The target was an EF-hand domain-containing protein from Naegleria, with the sequence: MKNRSFAPEQVQQFIGAFSQFDTEGDGSIDVRQVGHLMFLIGLTPSEEEVTNIMNEIEQANGDLIQRKRIEEAQMNEEEMEEPTIRMGFIDFLNKLEDFKNIHPEQFVAIESNMSDELQ

The starting design was a 64-residue minibinder, with the sequence: SPPLTAAELREAVLDYVEENIDDPEVRRAVLFWLDKARKYLEAGDERSARKYIVYAIAIIEYFQ

In silico complex, binder last:
Amino acid sequence: MKNRSFAPEQVQQFIGAFSQFDTEGDGSIDVRQVGHLMFLIGLTPSEEEVTNIMNEIEQANGDLIQRKRIEEAQMNEEEMEEPTIRMGFIDFLNKLEDFKNIHPEQFVAIESNMSDELQ
Amino acid sequence: SPPLTAAELREAVLDYVEENIDDPEVRRAVLFWLDKARKYLEAGDERSARKYIVYAIAIIEYFQ
Repeated sequence: MKNRSFAPEQVQQFIGAFSQFDTEGDGSIDVRQVGHLMFLIGLTPSEEEVTNIMNEIEQANGDLIQRKRIEEAQMNEEEMEEPTIRMGFIDFLNKLEDFKNIHPEQFVAIESNMSDELQ
Repeated sequence: SPPLTAAELREAVLDYVEENIDDPEVRRAVLFWLDKARKYLEAGDERSARKYIVYAIAIIEYFQ
């Protein structure tokens, strides 16, 4: 069950920040940018917290991608490239919910200058 | 058959909102990004339009 504590206006602000890192235009970001994204929206995760978020996303997507690679390798032997691990916006929101449960004080006054800088 | 264009995708999401989303704050949030997508479609930038349609869909998914 999803923990849905963000108002639509807050989700709008998070999209604004997230979209700055969505260089592919597909609603996802390189998961290695998640710490920079959290800093951009005004949060201060520890290095360990950022690493844990990245590891959780990488493990989930890596297992799925590896299964797909095995299936595709049985069909196409020429292209086995290590995929970039992407974090979708919904995954990011879920990690923000988890982070809020630990650090609710960091969300009290998230006013994002990022909405003024968004396209 | 070809995939949906960004314009067709935007219309499909608009139809979904009109029929299924009653919360006015959620509707406003989704429509904001669909309107941004419309502006990029008018500018001929299908890739940017598709990006903002994806975000509109994400809002629907989060609040469903």

The site on the target comprised an N-terminal loop (R4, F6), the following helix (P8, V11, Q12, I15, F18, S19), an acidic, glycine-containing loop (D22 to G27) and a later helical stretch (F89, I90, L93, E97). The binder's second helix initially presented E25, A29 and W33 to this surface, and its third presented R47, K51, Y55, A58, I59, Y62 and F63. All structures and binding effects were computed rather than measured, and may be mistaken. Each step was made from, and compared with, the best design up to that point, termed the parent.

In step 1, the predicted effect of W33→F + R47→F + V54→T on binding was positive. Binder F33 still lay against target Q12 and I15, but lacked the tryptophan's hydrogen bond to Q12. At position 47, hydrogen bonds to the backbone of target T23 and E24 gave way to packing against E24 and G25, while T54 lost the valine's marginal contact with that loop. Binder K51 also gained a hydrogen bond to the backbone of target D22. No substitution could be credited individually, and all three were carried forward.

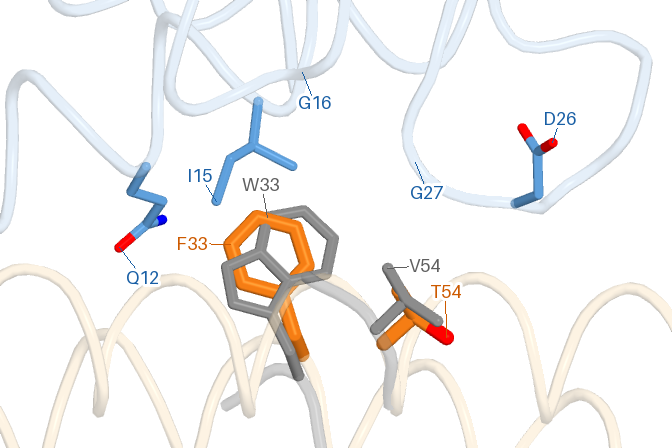
W33→F and V54→T near target Q12, I15, D26 and G27, with old side chains in gray, new ones in orange and target residues in blue. In every panel, a dashed line is a polar contact in that particular model; the text follows the consensus of the predictions, so the two can differ.

In step 2, predicted affinity following A29→G + F33→L + K51→R + I59→E turned out far lower. Binder R51 lost the lysine's contacts with target S19, and G29 exchanged packing on target P8 for a backbone hydrogen bond to Q12. Binder E59 left target I15 for V11 and Q12. A carboxylate beside hydrophobic residues and a flexible glycine within a helix were both plausible costs. The parent was retained.

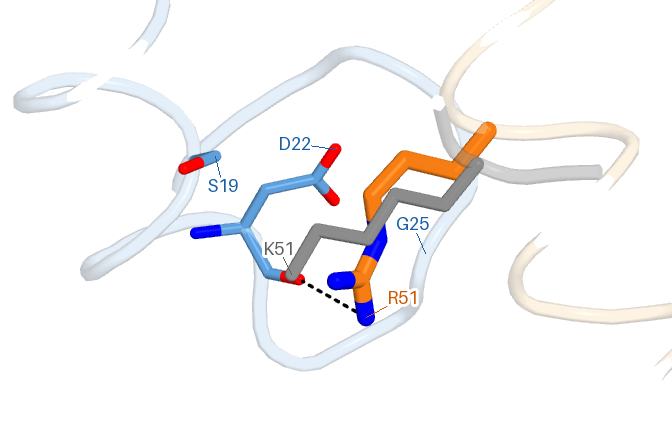
K51→R beside target S19, D22 and G25.

Next to the parent, the S48→L variant of step 3 was predicted to bind equally well. Neither side chain engaged the target consistently from this position on the third helix, so the added hydrophobic surface apparently had nothing to bury against. The substitution was not kept.

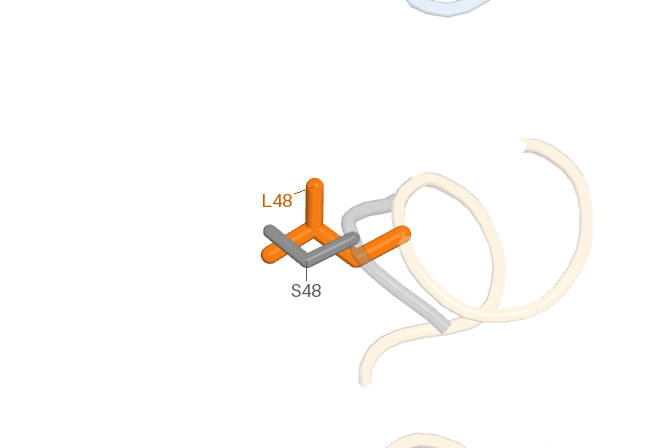
S48→L, with no target residue near enough to be drawn.

In the F47→N + K51→H + F63→W variant of step 4, the binder's modelled hold on the target was far weaker. In the parent, F47 and K51 had met the target's acidic loop, while F63 rested against target R4, A7, P8 and V11. Both ends of the interface were thus altered at once. The variant could not be placed reliably on the target, leaving no new contacts to interpret, and it was discarded.

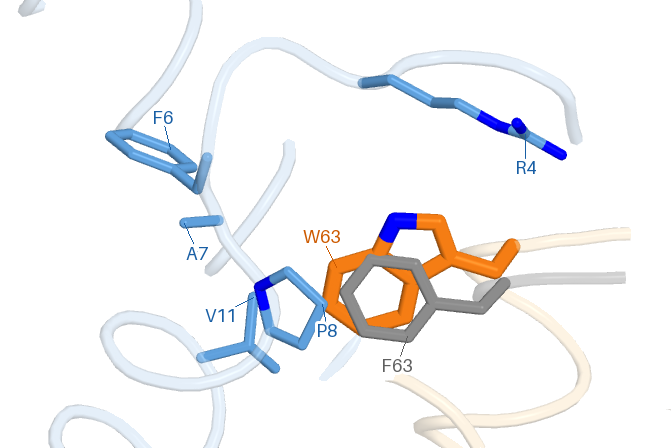
F63→W with target R4, F6, A7, P8 and V11.

Step 5 introduced Y52→R + Y55→F + I59→T + Y62→E, and predicted affinity worsened greatly. The binding geometry was again too uncertain to read. The substitutions removed the hydroxyls with which binder Y55 and Y62 could hydrogen-bond to target D22 and E97, respectively. A glutamate at 62 might also have repelled E97, and could hardly replace a ring lying against target V11 and L93. The parent stood.

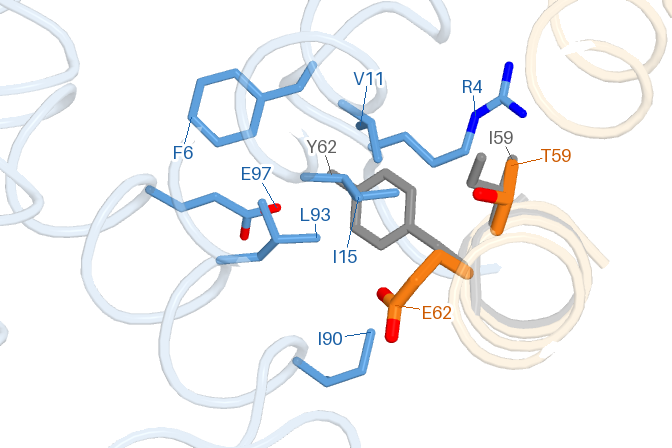
Y62→E and I59→T, with the variant laid onto the parent's pose, near target R4, V11, I15, L93 and E97.

In step 6, the computed effect of E25→F + K51→L + Y52→N + Y55→H on binding was strongly negative. Binder L51 made none of the lysine's contacts with target S19, D22 and G25. Binder H55 lay against target G88, whereas the tyrosine had spanned I15, F18, S19, G27 and F89 and bonded to D22. The binder shifted, and new contacts, including those of its F25 with target E9 and Q12, apparently did not compensate. The variant was dropped.

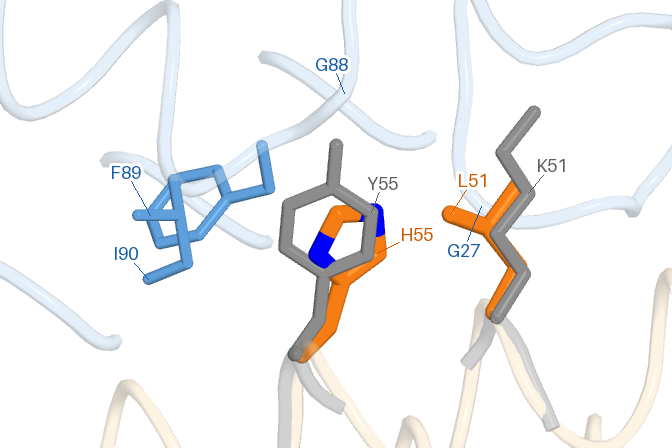
Y55→H and K51→L, with the parent laid onto the new pose, near target G27, G88, F89 and I90.

In step 7, modelled affinity following A58→L turned out higher. The alanine had only grazed target F89 and I90, whereas the leucine reached far enough from the third helix to pack against F89. Binder Y62 also gained a backbone hydrogen bond to target R4. The improvement belonged to this single substitution and probably reflected fuller burial of a hydrophobic patch. The variant became the parent.

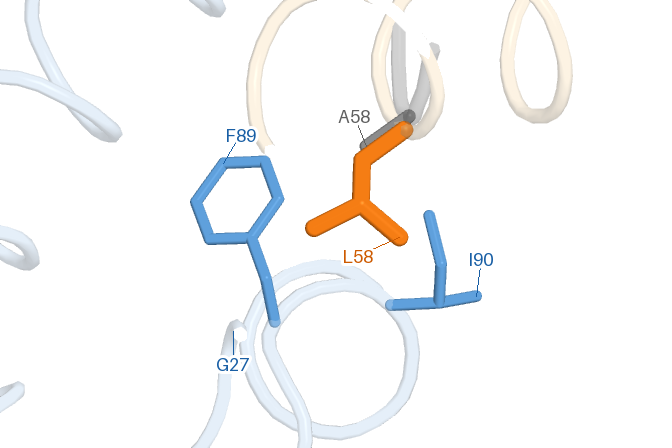
A58→L beside target G27, F89 and I90.

Compared with this parent, the F33→Y variant of step 8 was expected to bind about as well. The ring stayed against target Q12 and I15, and the hydroxyl added hydrogen bonds to the backbone of Q12 and G16. These may only have repaid the cost of taking polar groups out of water. Phenylalanine was retained.

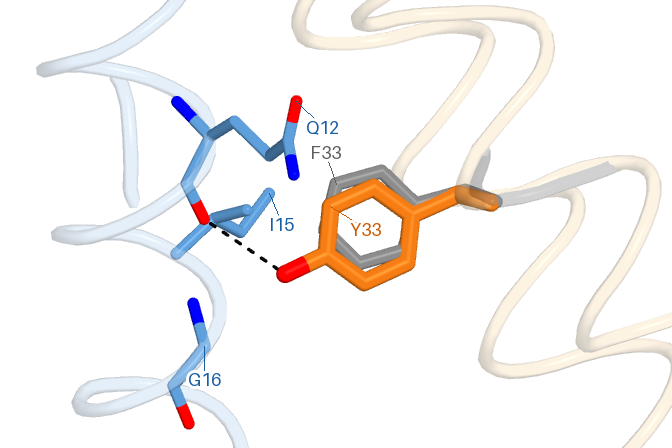
F33→Y beside target Q12, I15 and G16.

With E25→A + R28→K + A29→V + I59→V in step 9, the binder's predicted hold was stronger. Binder V29 covered target Q12 as well as P8, and A25 preserved the contact with P8. Position 28 remained off the interface, while V59 only brushed target V11 and I15, the latter a packing partner of the isoleucine. Binder Y62 gained packing on target F6. A closer fit near the target's N-terminus was a possible explanation, although no substitution was isolated. All four were carried forward.

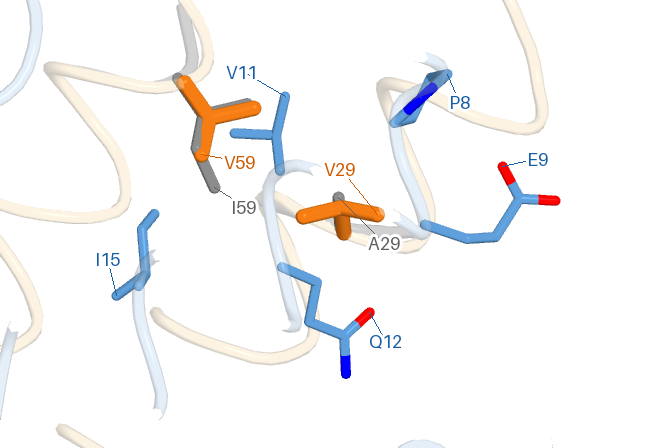
A29→V and I59→V near target P8, V11, Q12 and I15.

Step 10 introduced E61→D, and computed affinity was maintained. The glutamate had made only glancing contact with target I90, and the aspartate was similarly peripheral to K2 and I90. Shortening an acidic side chain at the rim seemed to matter little, and the parent was kept.

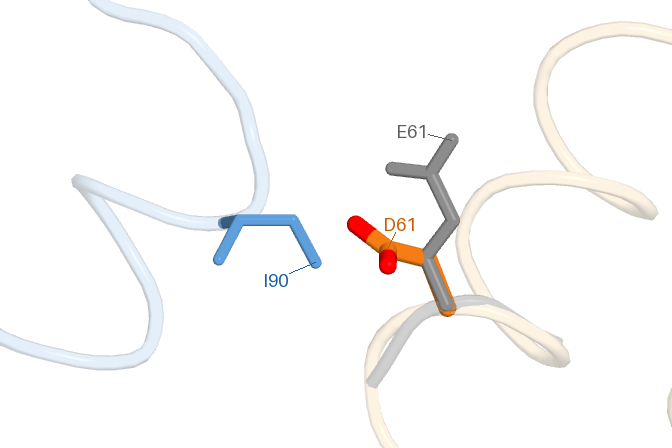
E61→D beside target I90.

In step 11, the predicted effect of F33→I on binding was neutral. The isoleucine gave up the ring's packing on target Q12 and scarcely reached I15. Meanwhile, binder Y52 gained a hydrogen bond and packing with target S19, and binder Y55 met target F18, which may have offset the loss. The substitution was not adopted.

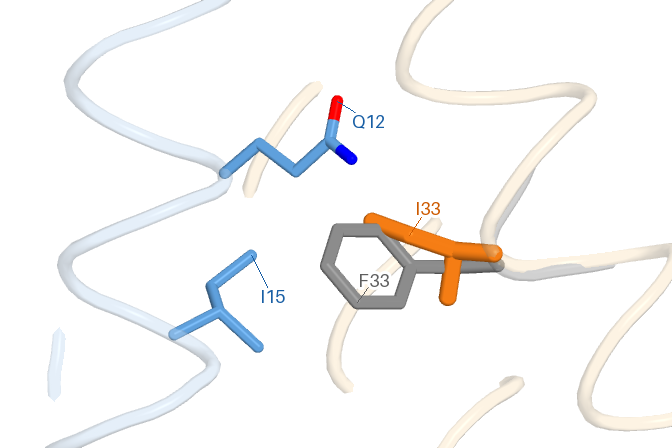
F33→I beside target Q12 and I15.

In step 12, computed affinity following F32→Q + F33→H + T54→S + L58→W came out lower. Binder W58 reached target I15, F18, G27 and F89 but lost I90. Binder Q32 replaced packing on target Q12 with a hydrogen bond, H33 lost target I15, and S54 made no lasting contact. Since binder K51 also let go of target S19, the bulky indole may have disturbed its neighbours' fit, though the more polar second helix could equally have contributed. The parent was retained.

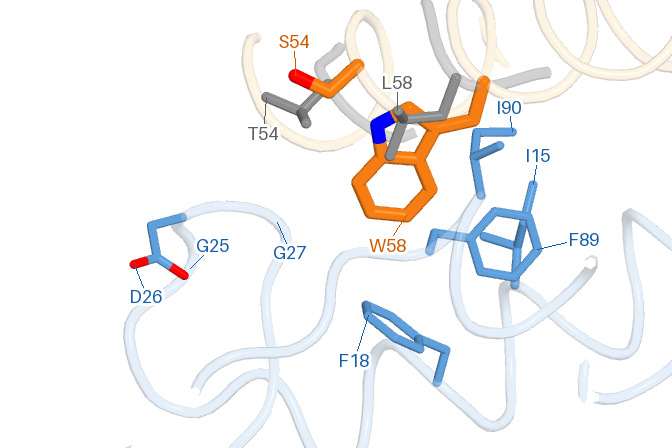
L58→W and T54→S near target I15, F18, G27, F89 and I90.

Next to the parent, the F47→T variant of step 13 bound equally well in the prediction. The threonine lost the ring's contacts with target E24 and G25 and formed no stable replacements, suggesting that this packing at the edge of the site contributed little. The parent remained in place.

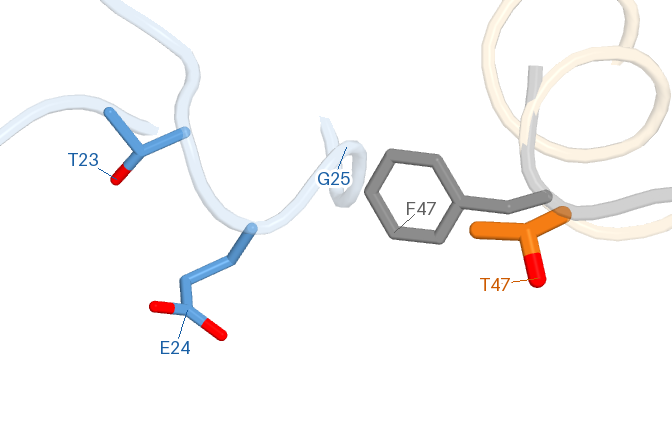
F47→T beside target T23, E24 and G25.

In the L31→F + D35→N + A49→G + F63→Y variant of step 14, the binder's modelled hold was essentially unchanged. Positions 31, 35 and 49 had no persistent target contact before or after. Binder Y63 kept its ring against target R4, P8 and V11 and added hydrogen bonds to the backbone of F6 and A7. Tyrosine thus appeared tolerable here, but the set was not carried forward.

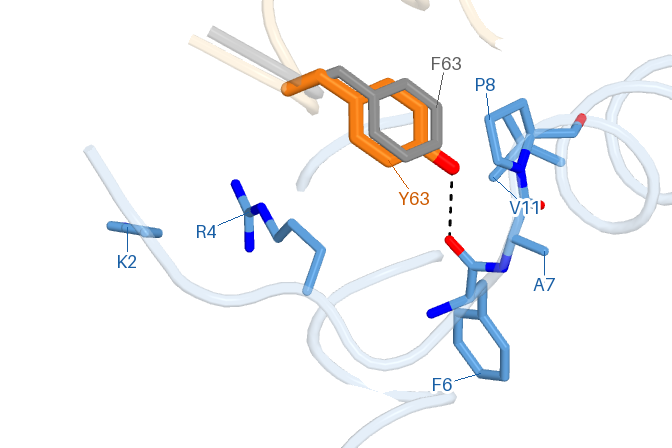
F63→Y beside target R4, F6, A7, P8 and V11.

Step 15 introduced V26→L + F47→H + Y52→N + Q64→W, and predicted affinity was maintained. Binder L26 moved from target P8 to M1, and W64 also settled against M1, giving up a backbone hydrogen bond to target K2. Binder H47 merely skimmed the acidic loop, and N52 was disengaged. Contacts with a probably mobile chain terminus may have been worth little, or may have balanced the losses. The parent was kept.

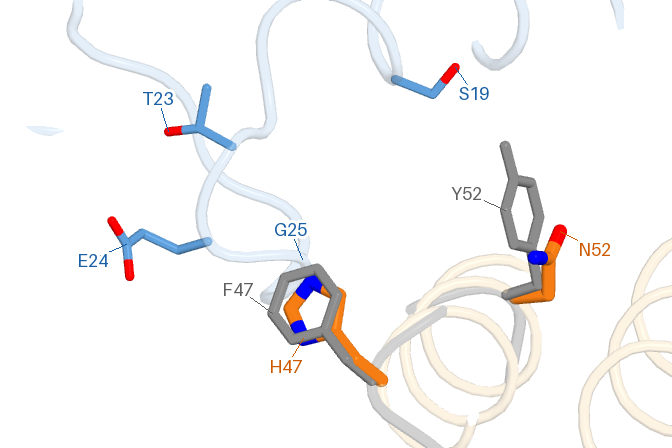
F47→H and Y52→N near target S19, T23, E24 and G25.

In step 16, the modelled effect of F32→H + Y55→S + F63→N on binding was strongly negative. Binder S55 still touched target I15 but lost S19 and the hydrogen bond to D22. Binder N63 kept only a faint contact with target P8, where the ring had also covered R4, A7 and V11. Binder H32 added a hydrogen bond to target Q12, so the loss of the two rings from the third helix seemed the likelier cause. The variant was discarded.

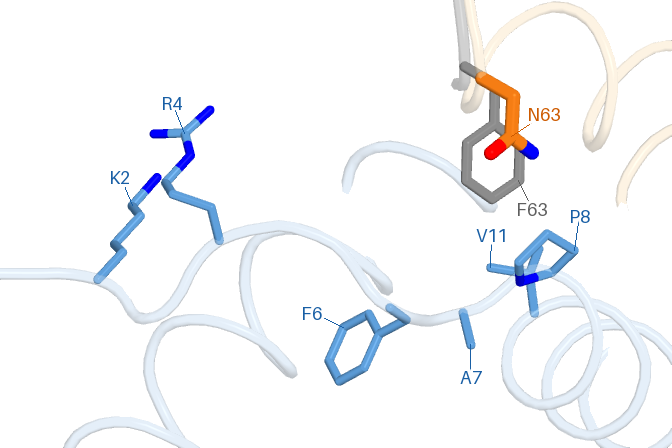
F63→N beside target R4, A7, P8 and V11.

In step 17, expected affinity following Y52→N alone was about the same. The tyrosine had only grazed target S19, and the asparagine made no consistent contact, so there was apparently little to lose. The substitution was not kept.

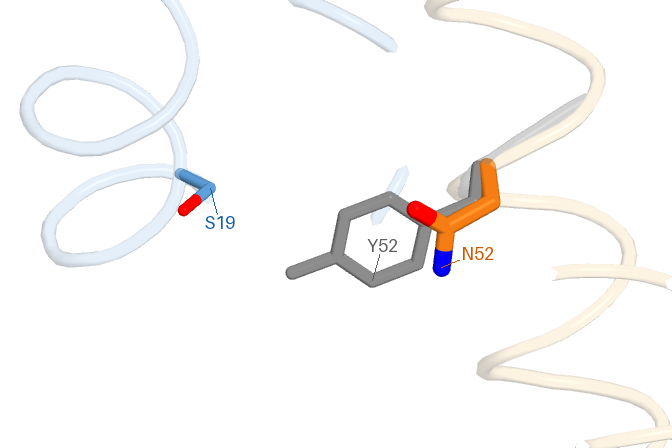
Y52→N beside target S19.

Relative to the parent, the E61→Q variant of step 18 was predicted to bind equally well. The amide removed a negative charge and the marginal contact with target I90. Together with the earlier aspartate, this suggested that binder position 61 was insensitive to modest changes in length or charge. The parent stood.

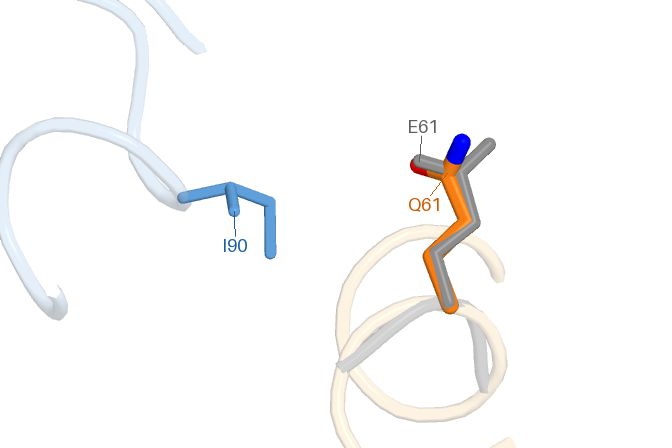
E61→Q beside target I90.

In the K51→R + Y55→N + Q64→M variant of step 19, the binder's computed hold was far weaker. Binder N55 lost the tyrosine's contacts with target I15, S19 and D22, and M64 lost the bond to target K2. The binder shifted, with its R51 forming a salt bridge to target D26 and a hydrogen bond to S28, but also approaching the like-charged target R86. The new polar contacts apparently could not replace the original arrangement, and the variant was dropped.

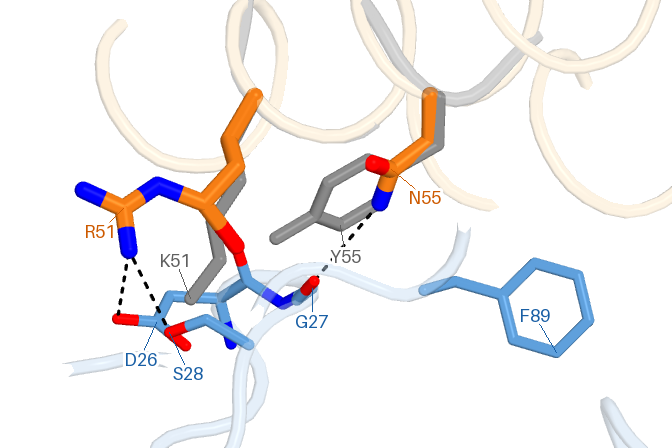
K51→R and Y55→N, with the parent laid onto the new pose, near target D26, G27, S28 and F89.

The best design overall was that of step 9, which differed from the start by E25→A + R28→K + A29→V + W33→F + R47→F + V54→T + A58→L + I59→V. It was predicted to bind far better than the starting design, and its interface was modelled with confidence. Its sequence was: SPPLTAAELREAVLDYVEENIDDPAVRKVVLFFLDKARKYLEAGDEFSARKYITYAILVIEYFQ

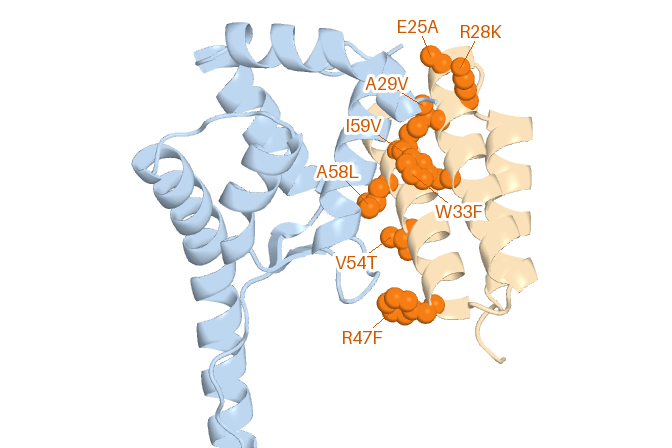
The whole final complex, with the target in pale blue, the binder in pale orange and side chains that differ from the start as orange spheres.

Taken together, the predictions favored an interface carried by binder positions 51, 55, 58, 62 and 63. At one end, they favored a lysine at 51, bonded to the backbone of target S19, and a tyrosine at 55, lying on target I15 and S19 and bonded to D22. Every variant that replaced either fared far worse, although always alongside other substitutions. In the middle, a medium-sized hydrophobic residue at 58 suited target F89 and I90, and leucine there gave the only gain traceable to one substitution. At the other end, the favored residues were aromatic: tyrosine at 62, against target V11 and L93 and bonded to E97, and phenylalanine or tyrosine at 63, over target P8 and V11.

The favored second helix offered small nonpolar residues at 25 and 29 to target P8, and hydrophobic side chains at 32 and 33 near target Q12 and I15. Binder positions 33, 47, 48, 52 and 61 tolerated the single substitutions tried, and extra hydrogen bonds did not by themselves raise predicted affinity. On the evidence of combined substitutions, the predictions argued against disturbing binder K51 or Y55, exchanging the rings at 62 or 63 for smaller polar groups, placing a polar or charged residue at 59, or introducing tryptophan at 58 or 63.